# Designing a minibinder against a DUF6841 domain

The surface this binder covers centres on an exposed β-strand of the target, a DUF6841 domain-containing protein from an unclassified Pseudonocardia. A helix flanks the strand on one side, and a second strand and a loop lie on the other. Every effect on binding described here, like every structure, comes from computational prediction rather than laboratory measurement.

Target sequence: MGSSTASTPVGEIERSVLATYATYLADFQRFDPDATAGHFVAPLCRVSKGDPGTFATDTEIRAWLAATWEGMAARRYGGASTTSRTVTVLDPRTVLLRARGTRHDLSGAPLEDFDVLYLLVRTDDRDPWRIAVVTSVDPAGVT

Starting binder, 80 residues: MKAKIKAERMPDGKGIKLILILDGEEEVVAFINFPKPPKDKKDKKEYKKKVKKVQKFLKKHYKKKGIDVTFEDVDKEIDK

A model of the two together, with the target as the first chain:
């Protein structure tokens, strides 16, 4: 950021969303339930293959995270590469983030690809971003 | 086009992140878990092998996008 005229609010919003996402990924990859649950709004909507589910409370979100991590551990999850991030700012408090990448097993070999869309919201321009909707998408089904 | 990837140990020692440096911008592009902080030569050797598989994956991925990636001192970061 150079010596300045006023920067656009869009660029600042995008940077703050990407910073939040990096923190979220770090917390999630460590399987840290307290840190990770704090990145979500309760109620949370999660969509998988068009099937919506809701988690009304922090306790339900934590249970969902625990079940998710148990499943990843059962598949020998050992890390992830996140190689694409697309931010669409809808207004100062509402942002879509699409992230794509690959999960790796404990040996470092690829396990599966992921493509996830997040709706991030905040109540004030200085508040942290939190995820209100998370959905897995399958772009291979669209031409 | 050319880019570099550097590594940083996670603060708890239980992982490493890989950071792409492209056009003066930095972006975390991978997190790789270690079961425990690497304490001896055996652990360090094993973790370097794991990370190298991810490095090969990333190098191949970015090459398809027209980006030739080199890695800076990743083994050194694991040795810390």
């Amino acid at each position: 950021m150079g010596s300045s005229t006023a920067s656009t609010p869009v660029g600042e919003i995008e940077r703050s969303v990407l910073a939040t996402y990096a923190t979220y990924l770090a917390d999630f990859q460590r399987f840290d339930p307290d840190a990770t649950a704090g990145h979500f709004v309760a109620p949370l909507c999660r969509v998988s293959k068009g099937d919506p589910g809701t988690f009304a409370t922090d306790t339900e979100i934590r249970a969902w995270l625990a079940a998710t991590w148990e499943g990843m551990a059962a598949r020998r999850y050992g890390g992830a590469s996140t190689t694409s991030r697309t931010v669409t700012v809808l207004d100062p408090r509402t942002v879509l983030l699409r992230a794509r990448g690959t999960r790796h097993d404990l040996s470092g070999a690829p396990l599966e690809d992921f493509d996830v869309l997040y709706l991030l919201v905040r109540t004030d321009d200085r508040d942290p971003w939190r995820i209100a909707v998370v959905t897995s998408v399958d772009p291979a089904g669209v031409t | 086009m050319k880019a570099k990837i550097k590594a940083e140990r996670m603060p708890d020692g239980k992982g490493i992140k890989l950071i792409l440096i492209l056009d003066g911008e930095e972006e975390v592009v991978a997190f790789i878990n270690f079961p425990k902080p690497p304490k001896d030569k055996k652990d360090k050797k094993e973790y370097k092998k794991k990370v190298k598989k991810v490095q090969k994956f990333l190098k191949k991925h970015y090459k398809k996008k027209g980006i030739d990636v080199t890695f800076e001192d990743v083994d050194k970061e694991i040795d810390k």

The binder's third strand pairs with the target's strand, which runs from Gly78 to Arg85, and places Phe31 against the target's helix. The binder's own helix lies across the target's Thr83, Thr102, His104 and the loop around Ser107. Each candidate is made from, and compared with, the current lead: the best design so far.

## The paired strands

V29F+A30P is likely to be highly detrimental to binding, relative to the starting design. In that design, the binder's Val29 hydrogen-bonds backbone to backbone with the target's Thr82, and Ala30 rests on the target's Ser81. The candidate has no reliable predicted pose. Proline lacks an amide hydrogen and may distort the strand, though the bulky phenylalanine could also be responsible.

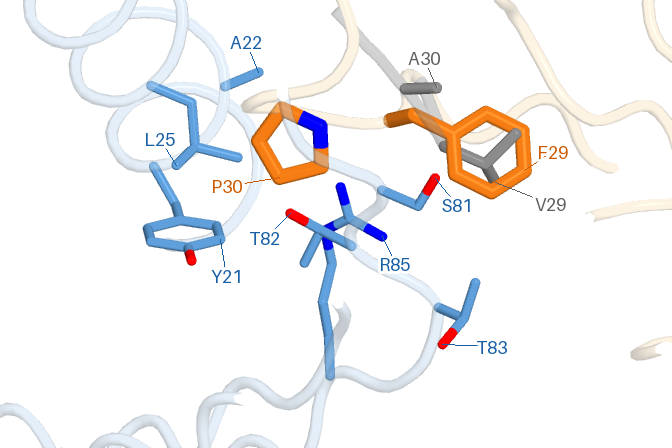
V29F+A30P laid onto the earlier pose near the target's Ser81, Thr82 and Thr83, with old side chains gray, new ones orange and target residues blue. These views use one predicted model apiece and draw its polar contacts as dashes; only those that persist from model to model count as bonds in the text.

Carrying A30S, the modelled complex appears more stable than the starting one. Serine keeps alanine's contact with the target's Ser81 and adds a hydrogen bond to it, so a small hydroxyl side chain seems well matched to this polar neighbour. The binder's Phe57 also reaches Ser81, and its Lys65 bonds to the backbone of the target's Thr83. This candidate becomes the current lead.

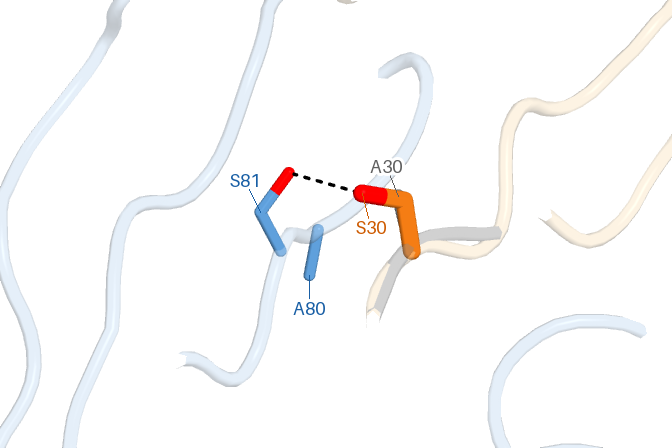
A30S beside the target's Ala80 and Ser81.

Predicted binding under M10L+F31Y is improved. The binder's Met10 lies against the target's Ala26 and Arg30, whereas Leu10 only grazes the target's Gln29. Tyr31 does what phenylalanine did, covering the target's Leu25, Ala26 and Gln29 while its backbone pairs with Ala80. Elsewhere, the binder's His61 gains a hydrogen bond to the target's Thr83. These contacts do not show which edit helps, and both pass into the current lead.

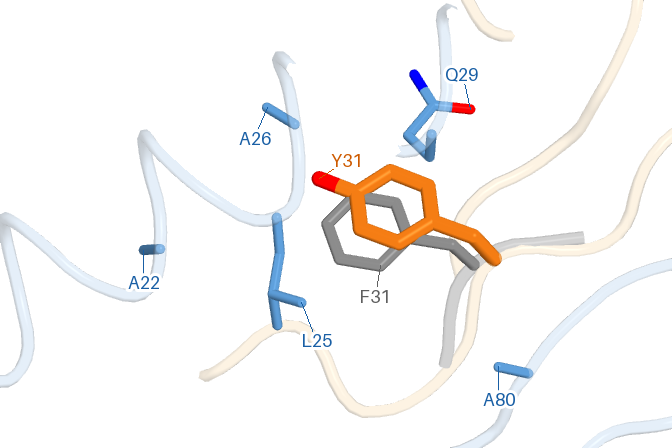
F31Y with the target's Leu25, Ala26, Gln29 and Ala80.

## The strand and its flanks

Y31S+K50F is predicted to weaken binding greatly. Ser31 keeps the backbone pairing but loses the ring's contacts with the target's Leu25 and Ala26. On the binder's helix, Phe50 spreads over more of the target's loop but cannot make lysine's hydrogen bond to the Leu106 backbone. Uncovering the target's helix is a plausible cause, although the two edits cannot be separated here.

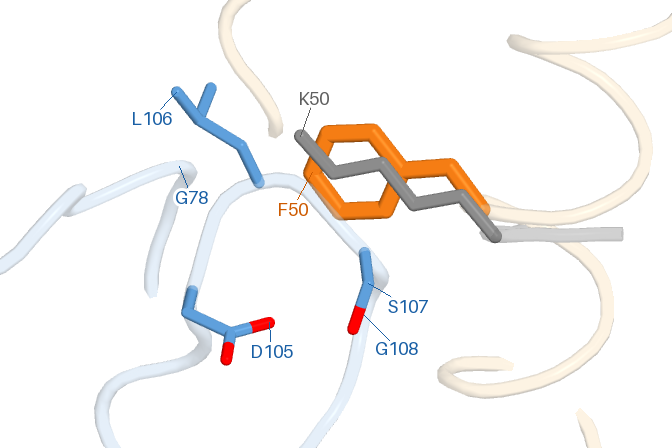
K50F beside the target's Gly78, Leu106, Ser107 and Gly108.

The binder bearing E27H+Y31W+K53F is expected to stick far worse than the current lead. No dependable pose emerges. The edits remove Glu27's salt bridge with the target's Arg85, enlarge the ring against the target's helix, and take away the lysine that bonds to the target's Ser107. Any of these could contribute.

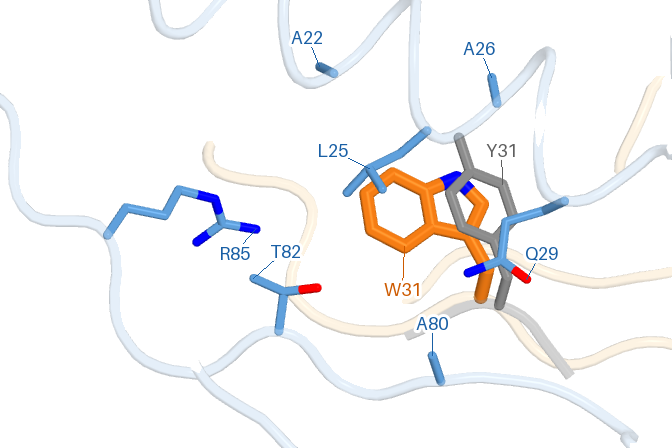
Y31W near the target's Ala22, Leu25, Ala26 and Gln29.

E27D+S30R+N33R is likely to be very harmful to binding, relative to the current lead. The model cannot place this candidate with confidence. Aspartate keeps the negative charge but has less reach toward the target's Arg85. Long, charged arginines replace compact residues beside the target's Ser81 and Gly78, and may crowd the paired strands. The blame cannot be assigned to one edit.

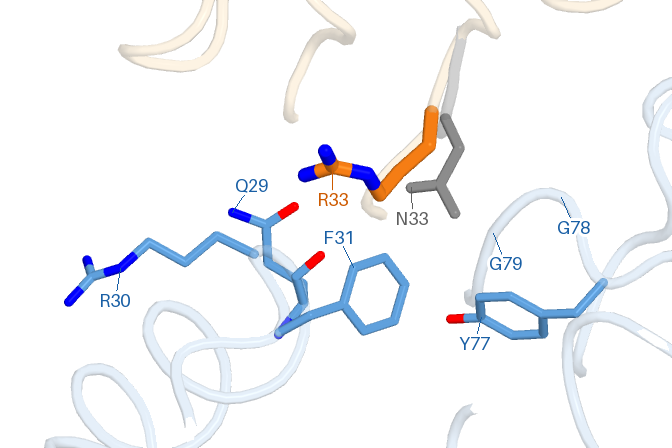
N33R laid onto the earlier pose near the target's Gln29, Tyr77, Gly78 and Gly79.

Carrying V29I, the modelled complex appears about as stable as the current lead. Isoleucine keeps valine's backbone bonding to the target's Thr82, and both are β-branched residues that suit a strand. The binder's Phe57 loses touch with the target's Ser81, and its His61 stops bonding to Thr83, at no evident cost. The lead keeps valine.

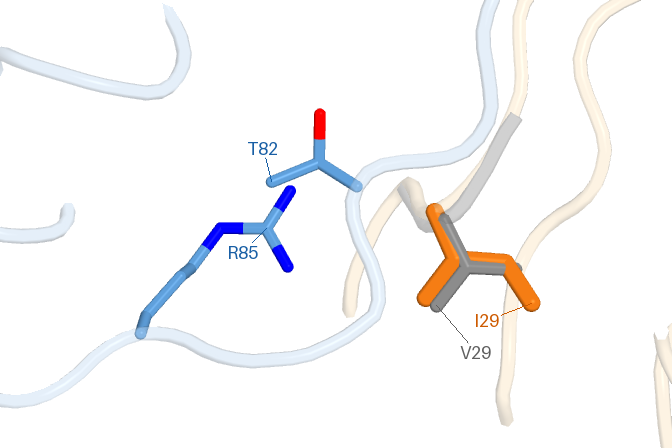
V29I near the target's Thr82 and Arg85.

Predicted binding under I21K is essentially preserved. Position 21 lies on the binder's second strand, where neither residue makes a lasting contact with the target, which probably explains the tolerance. The bond from the binder's His61 to the target's Thr83 again disappears without a clear penalty. The edit is not kept.

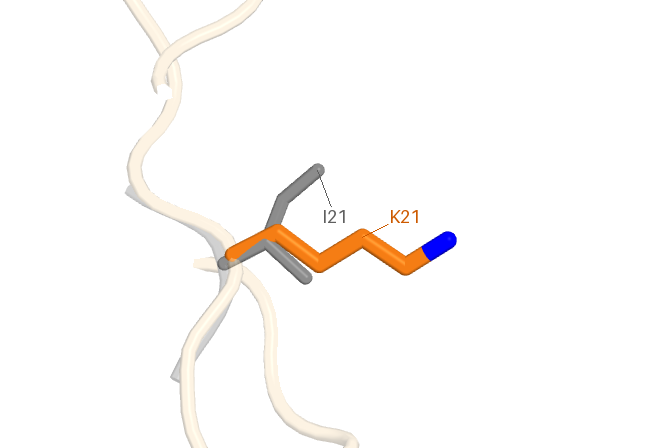
I21K, with no target residue close enough to be drawn.

## The binder's helix and the target's loop

K53G+F57V is predicted to weaken binding severely. In the current lead, Lys53 touches the target's Ser107 and Gly108, and the Phe57 ring covers the target's Ser81, Thr102 and His104. The candidate has no trustworthy pose. Valine offers much less surface than a ring and glycine tends to destabilize helices, so either edit could undermine this side of the interface.

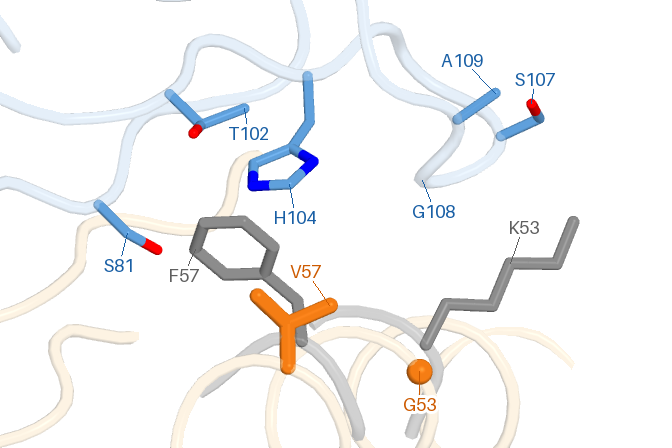
K53G+F57V near the target's Ser81, Thr102, His104, Ser107 and Gly108.

The binder bearing N33S+K50M+V54N is expected to stick worse than the current lead. Ser33 retains asparagine's contacts with the target's Gly78. Met50 still lies on the target's Leu106 and Ser107, without lysine's hydrogen bond. Asn54 trades valine's packing on the target's His104 and Gly108 for a hydrogen bond to His104. A polar group may be a poor substitute for that nonpolar contact, but no candidate tests this alone.

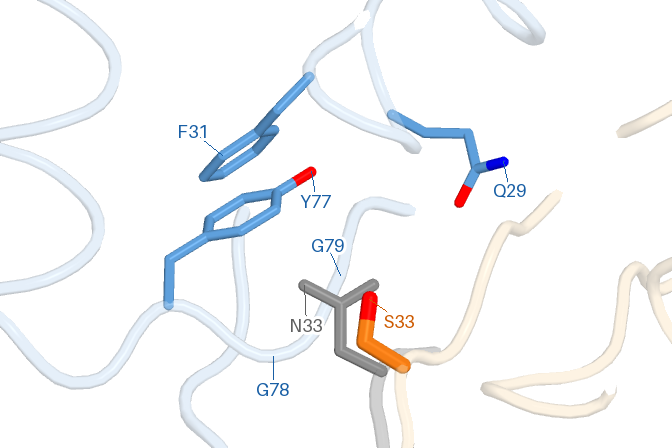
N33S beside the target's Tyr77, Gly78 and Gly79.

K53E is likely to be neutral for binding, relative to the current lead. Glutamate gives up lysine's hydrogen bond to the target's Ser107 but still rests on Gly108. Since the charge is reversed too, neither that bond nor a positive charge seems necessary here. Lysine stays in the lead.

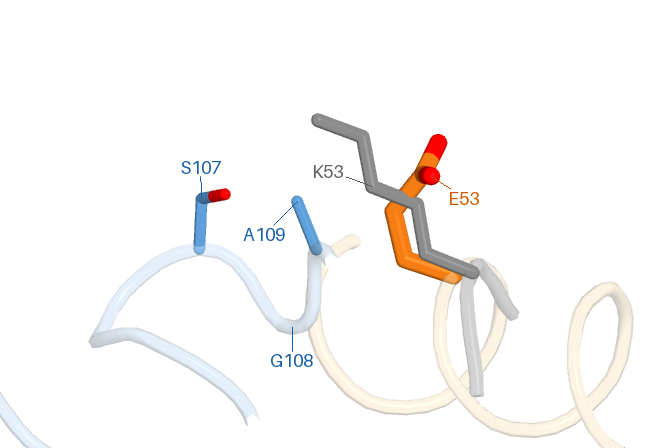
K53E beside the target's Ser107, Gly108 and Ala109.

## The ring against the target's helix

Carrying Y31F+K50N+H61L, the modelled complex appears roughly as stable as the current lead. Phe31 reproduces tyrosine's contacts with the target's helix, suggesting that the ring matters more than its hydroxyl. Asn50 keeps the hydrogen bond to the target's Leu106 backbone and the contact with Ser107, while Leu61 touches the target's Thr83 without bonding to it. Opposing effects could be cancelling, and none of the edits is adopted.

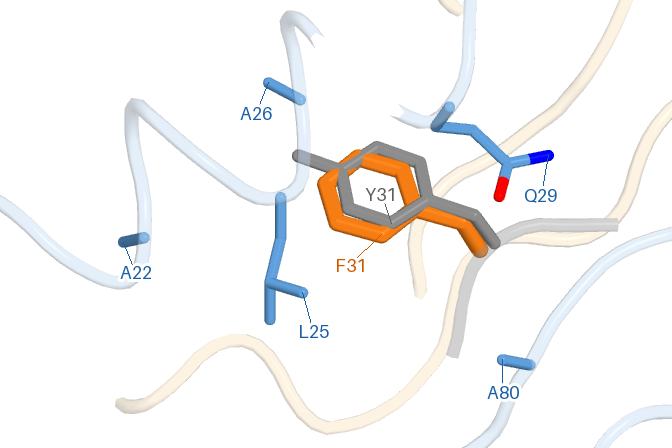
Y31F with the target's Leu25, Ala26, Gln29 and Ala80.

Predicted binding under Y31V is impaired. Valine keeps the backbone pairing with the target's Ala80 and the contact with Gln29, but no longer reaches Leu25 or Ala26. A new contact between the binder's Val28 and the target's Ala22 does not make up for it. This single edit suggests that being hydrophobic is not enough: the side chain must also be large enough to cover the helix. Tyrosine stays.

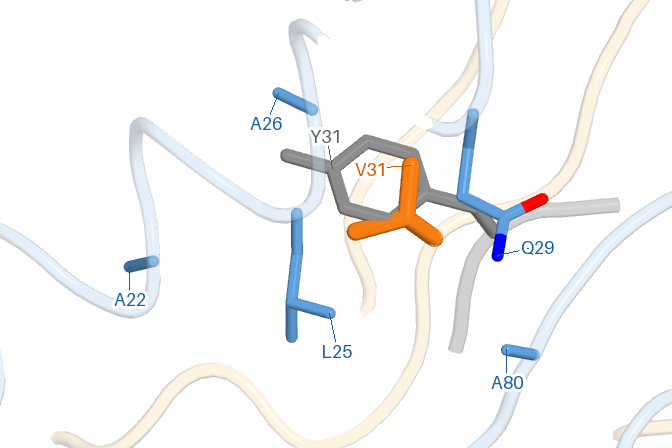
Y31V near the target's Leu25, Ala26, Gln29 and Ala80.

Y31D is predicted to weaken binding drastically. With this edit alone, the model finds no convincing pose. Aspartate removes the ring and would put a negative charge against the target's nonpolar Leu25 and Ala26. The cost of shielding that charge from water may explain why it fares worse than valine.

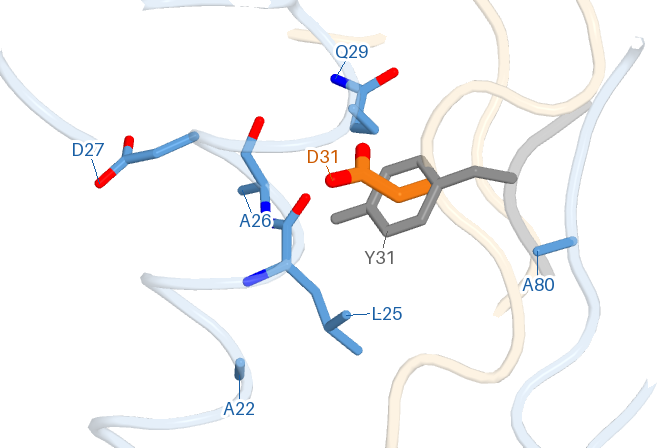
Y31D laid onto the earlier pose near the target's Leu25, Ala26, Asp27 and Gln29.

## The binder's helix over Ser81 and Thr83

The binder bearing L58R is expected to stick far worse than the current lead. Leu58 only brushes the target's Ser81 and Thr83, whereas arginine packs on Ser81 and bonds to the Thr82 backbone. However, the binder's Val28 loses its backbone hydrogen bond to the target's Arg85, and His61 loses its bond to Thr83. The long, charged side chain may disturb the binder's own packing and loosen the strand pairing, outweighing its new contacts.

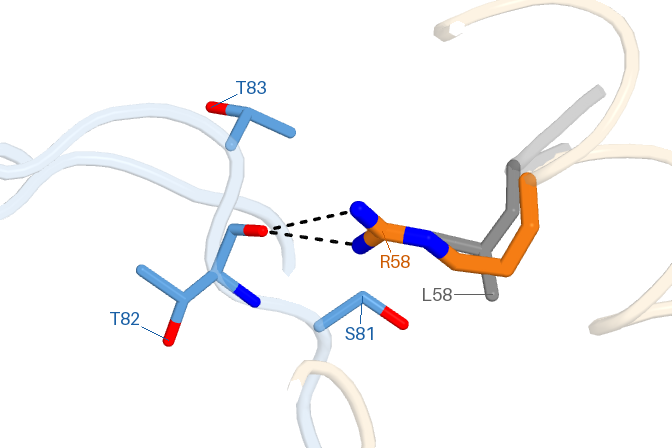
L58R beside the target's Ser81, Thr82 and Thr83.

Y62N is likely to be detrimental to binding, relative to the current lead. Tyr62 makes only glancing contact with the target's Thr83, and asparagine makes no stable contact, which hardly explains the result. Along the same helix, Lys53, Val54 and His61 lose interactions with the target's Ser107, Gly108 and Thr83, respectively. The ring may help position the helix, so its role could be indirect.

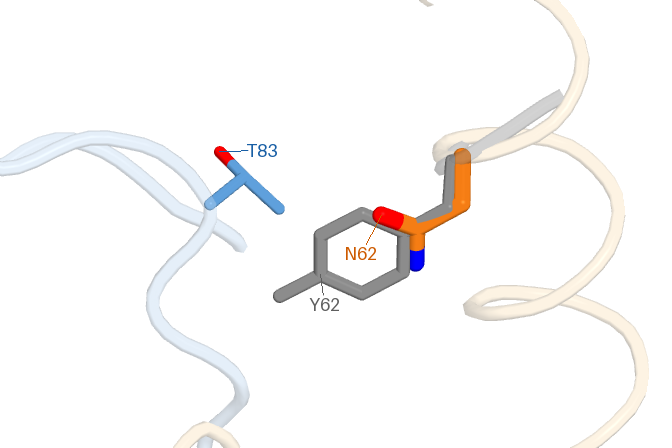
Y62N near the target's Thr83.

Carrying K50Q+F57H+H61Q, the modelled complex appears more stable than the current lead. Gln50 stays on the target's Leu106 and Ser107 without lysine's hydrogen bond. His57 keeps a ring on the target's Thr102 and His104 but leaves Ser81, and Gln61 only skims the target's Thr83. Meanwhile, the binder's Tyr62 settles onto Thr83, its Pro35 meets Leu106, and its Ser30 bonds to the Ala80 backbone. Those last two contacts also occur in candidates that do not improve, so the source of the gain is unclear. All three edits are carried forward together.

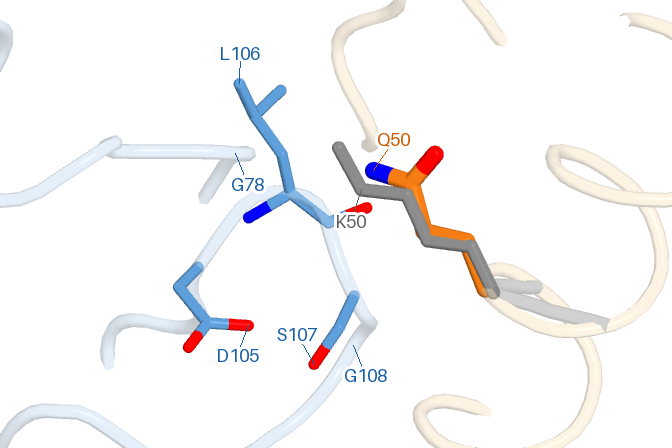
K50Q beside the target's Gly78, Leu106, Ser107 and Gly108.

## What this target wants from a binder

The best design overall combines M10L+A30S+F31Y+K50Q+F57H+H61Q. It is predicted to bind far better than the starting design, with a confidently modelled interface.

Final sequence: MKAKIKAERLPDGKGIKLILILDGEEEVVSYINFPKPPKDKKDKKEYKKQVKKVQKHLKKQYKKKGIDVTFEDVDKEIDK

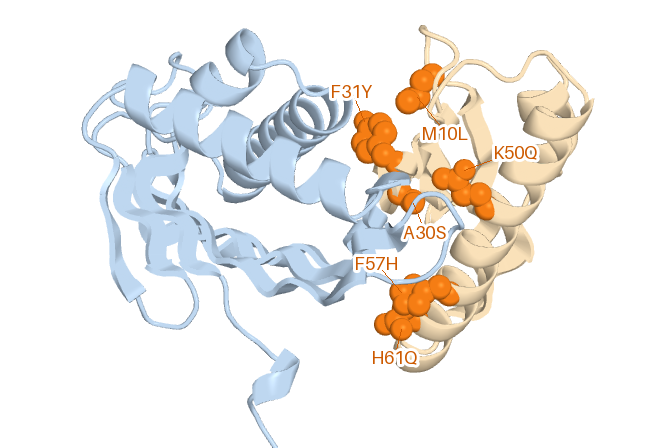
The whole final complex, with the target pale blue, the binder pale orange and side chains that differ from the start as orange spheres.

The predictions favor a binder strand that hydrogen-bonds through the backbone of positions 28, 29, 31 and 33 to the target's Arg85, Thr82, Ala80 and Gly78. Along it, they favor valine or isoleucine at 29, a small hydroxyl at 30 facing the target's Ser81, and tyrosine or phenylalanine at 31 covering the target's Leu25, Ala26 and Gln29. Glu27 retains its salt bridge with the target's Arg85, although its contribution is never isolated.

On the binder's helix, the predictions favor keeping Leu58 and Tyr62, even though their direct contacts can look slight. The best design also has valine at 54 and a ring at 57 against the target's His104, with glutamine at 50 and 61, but the evidence for these comes only from combined edits. Position 53 accepts either charge.

The clearest things to avoid, by these predictions, are a small or acidic residue at binder position 31, arginine at 58 and asparagine at 62. Proline or arginine within the pairing strand and glycine in the helix are also suspect, though each appears only alongside other edits.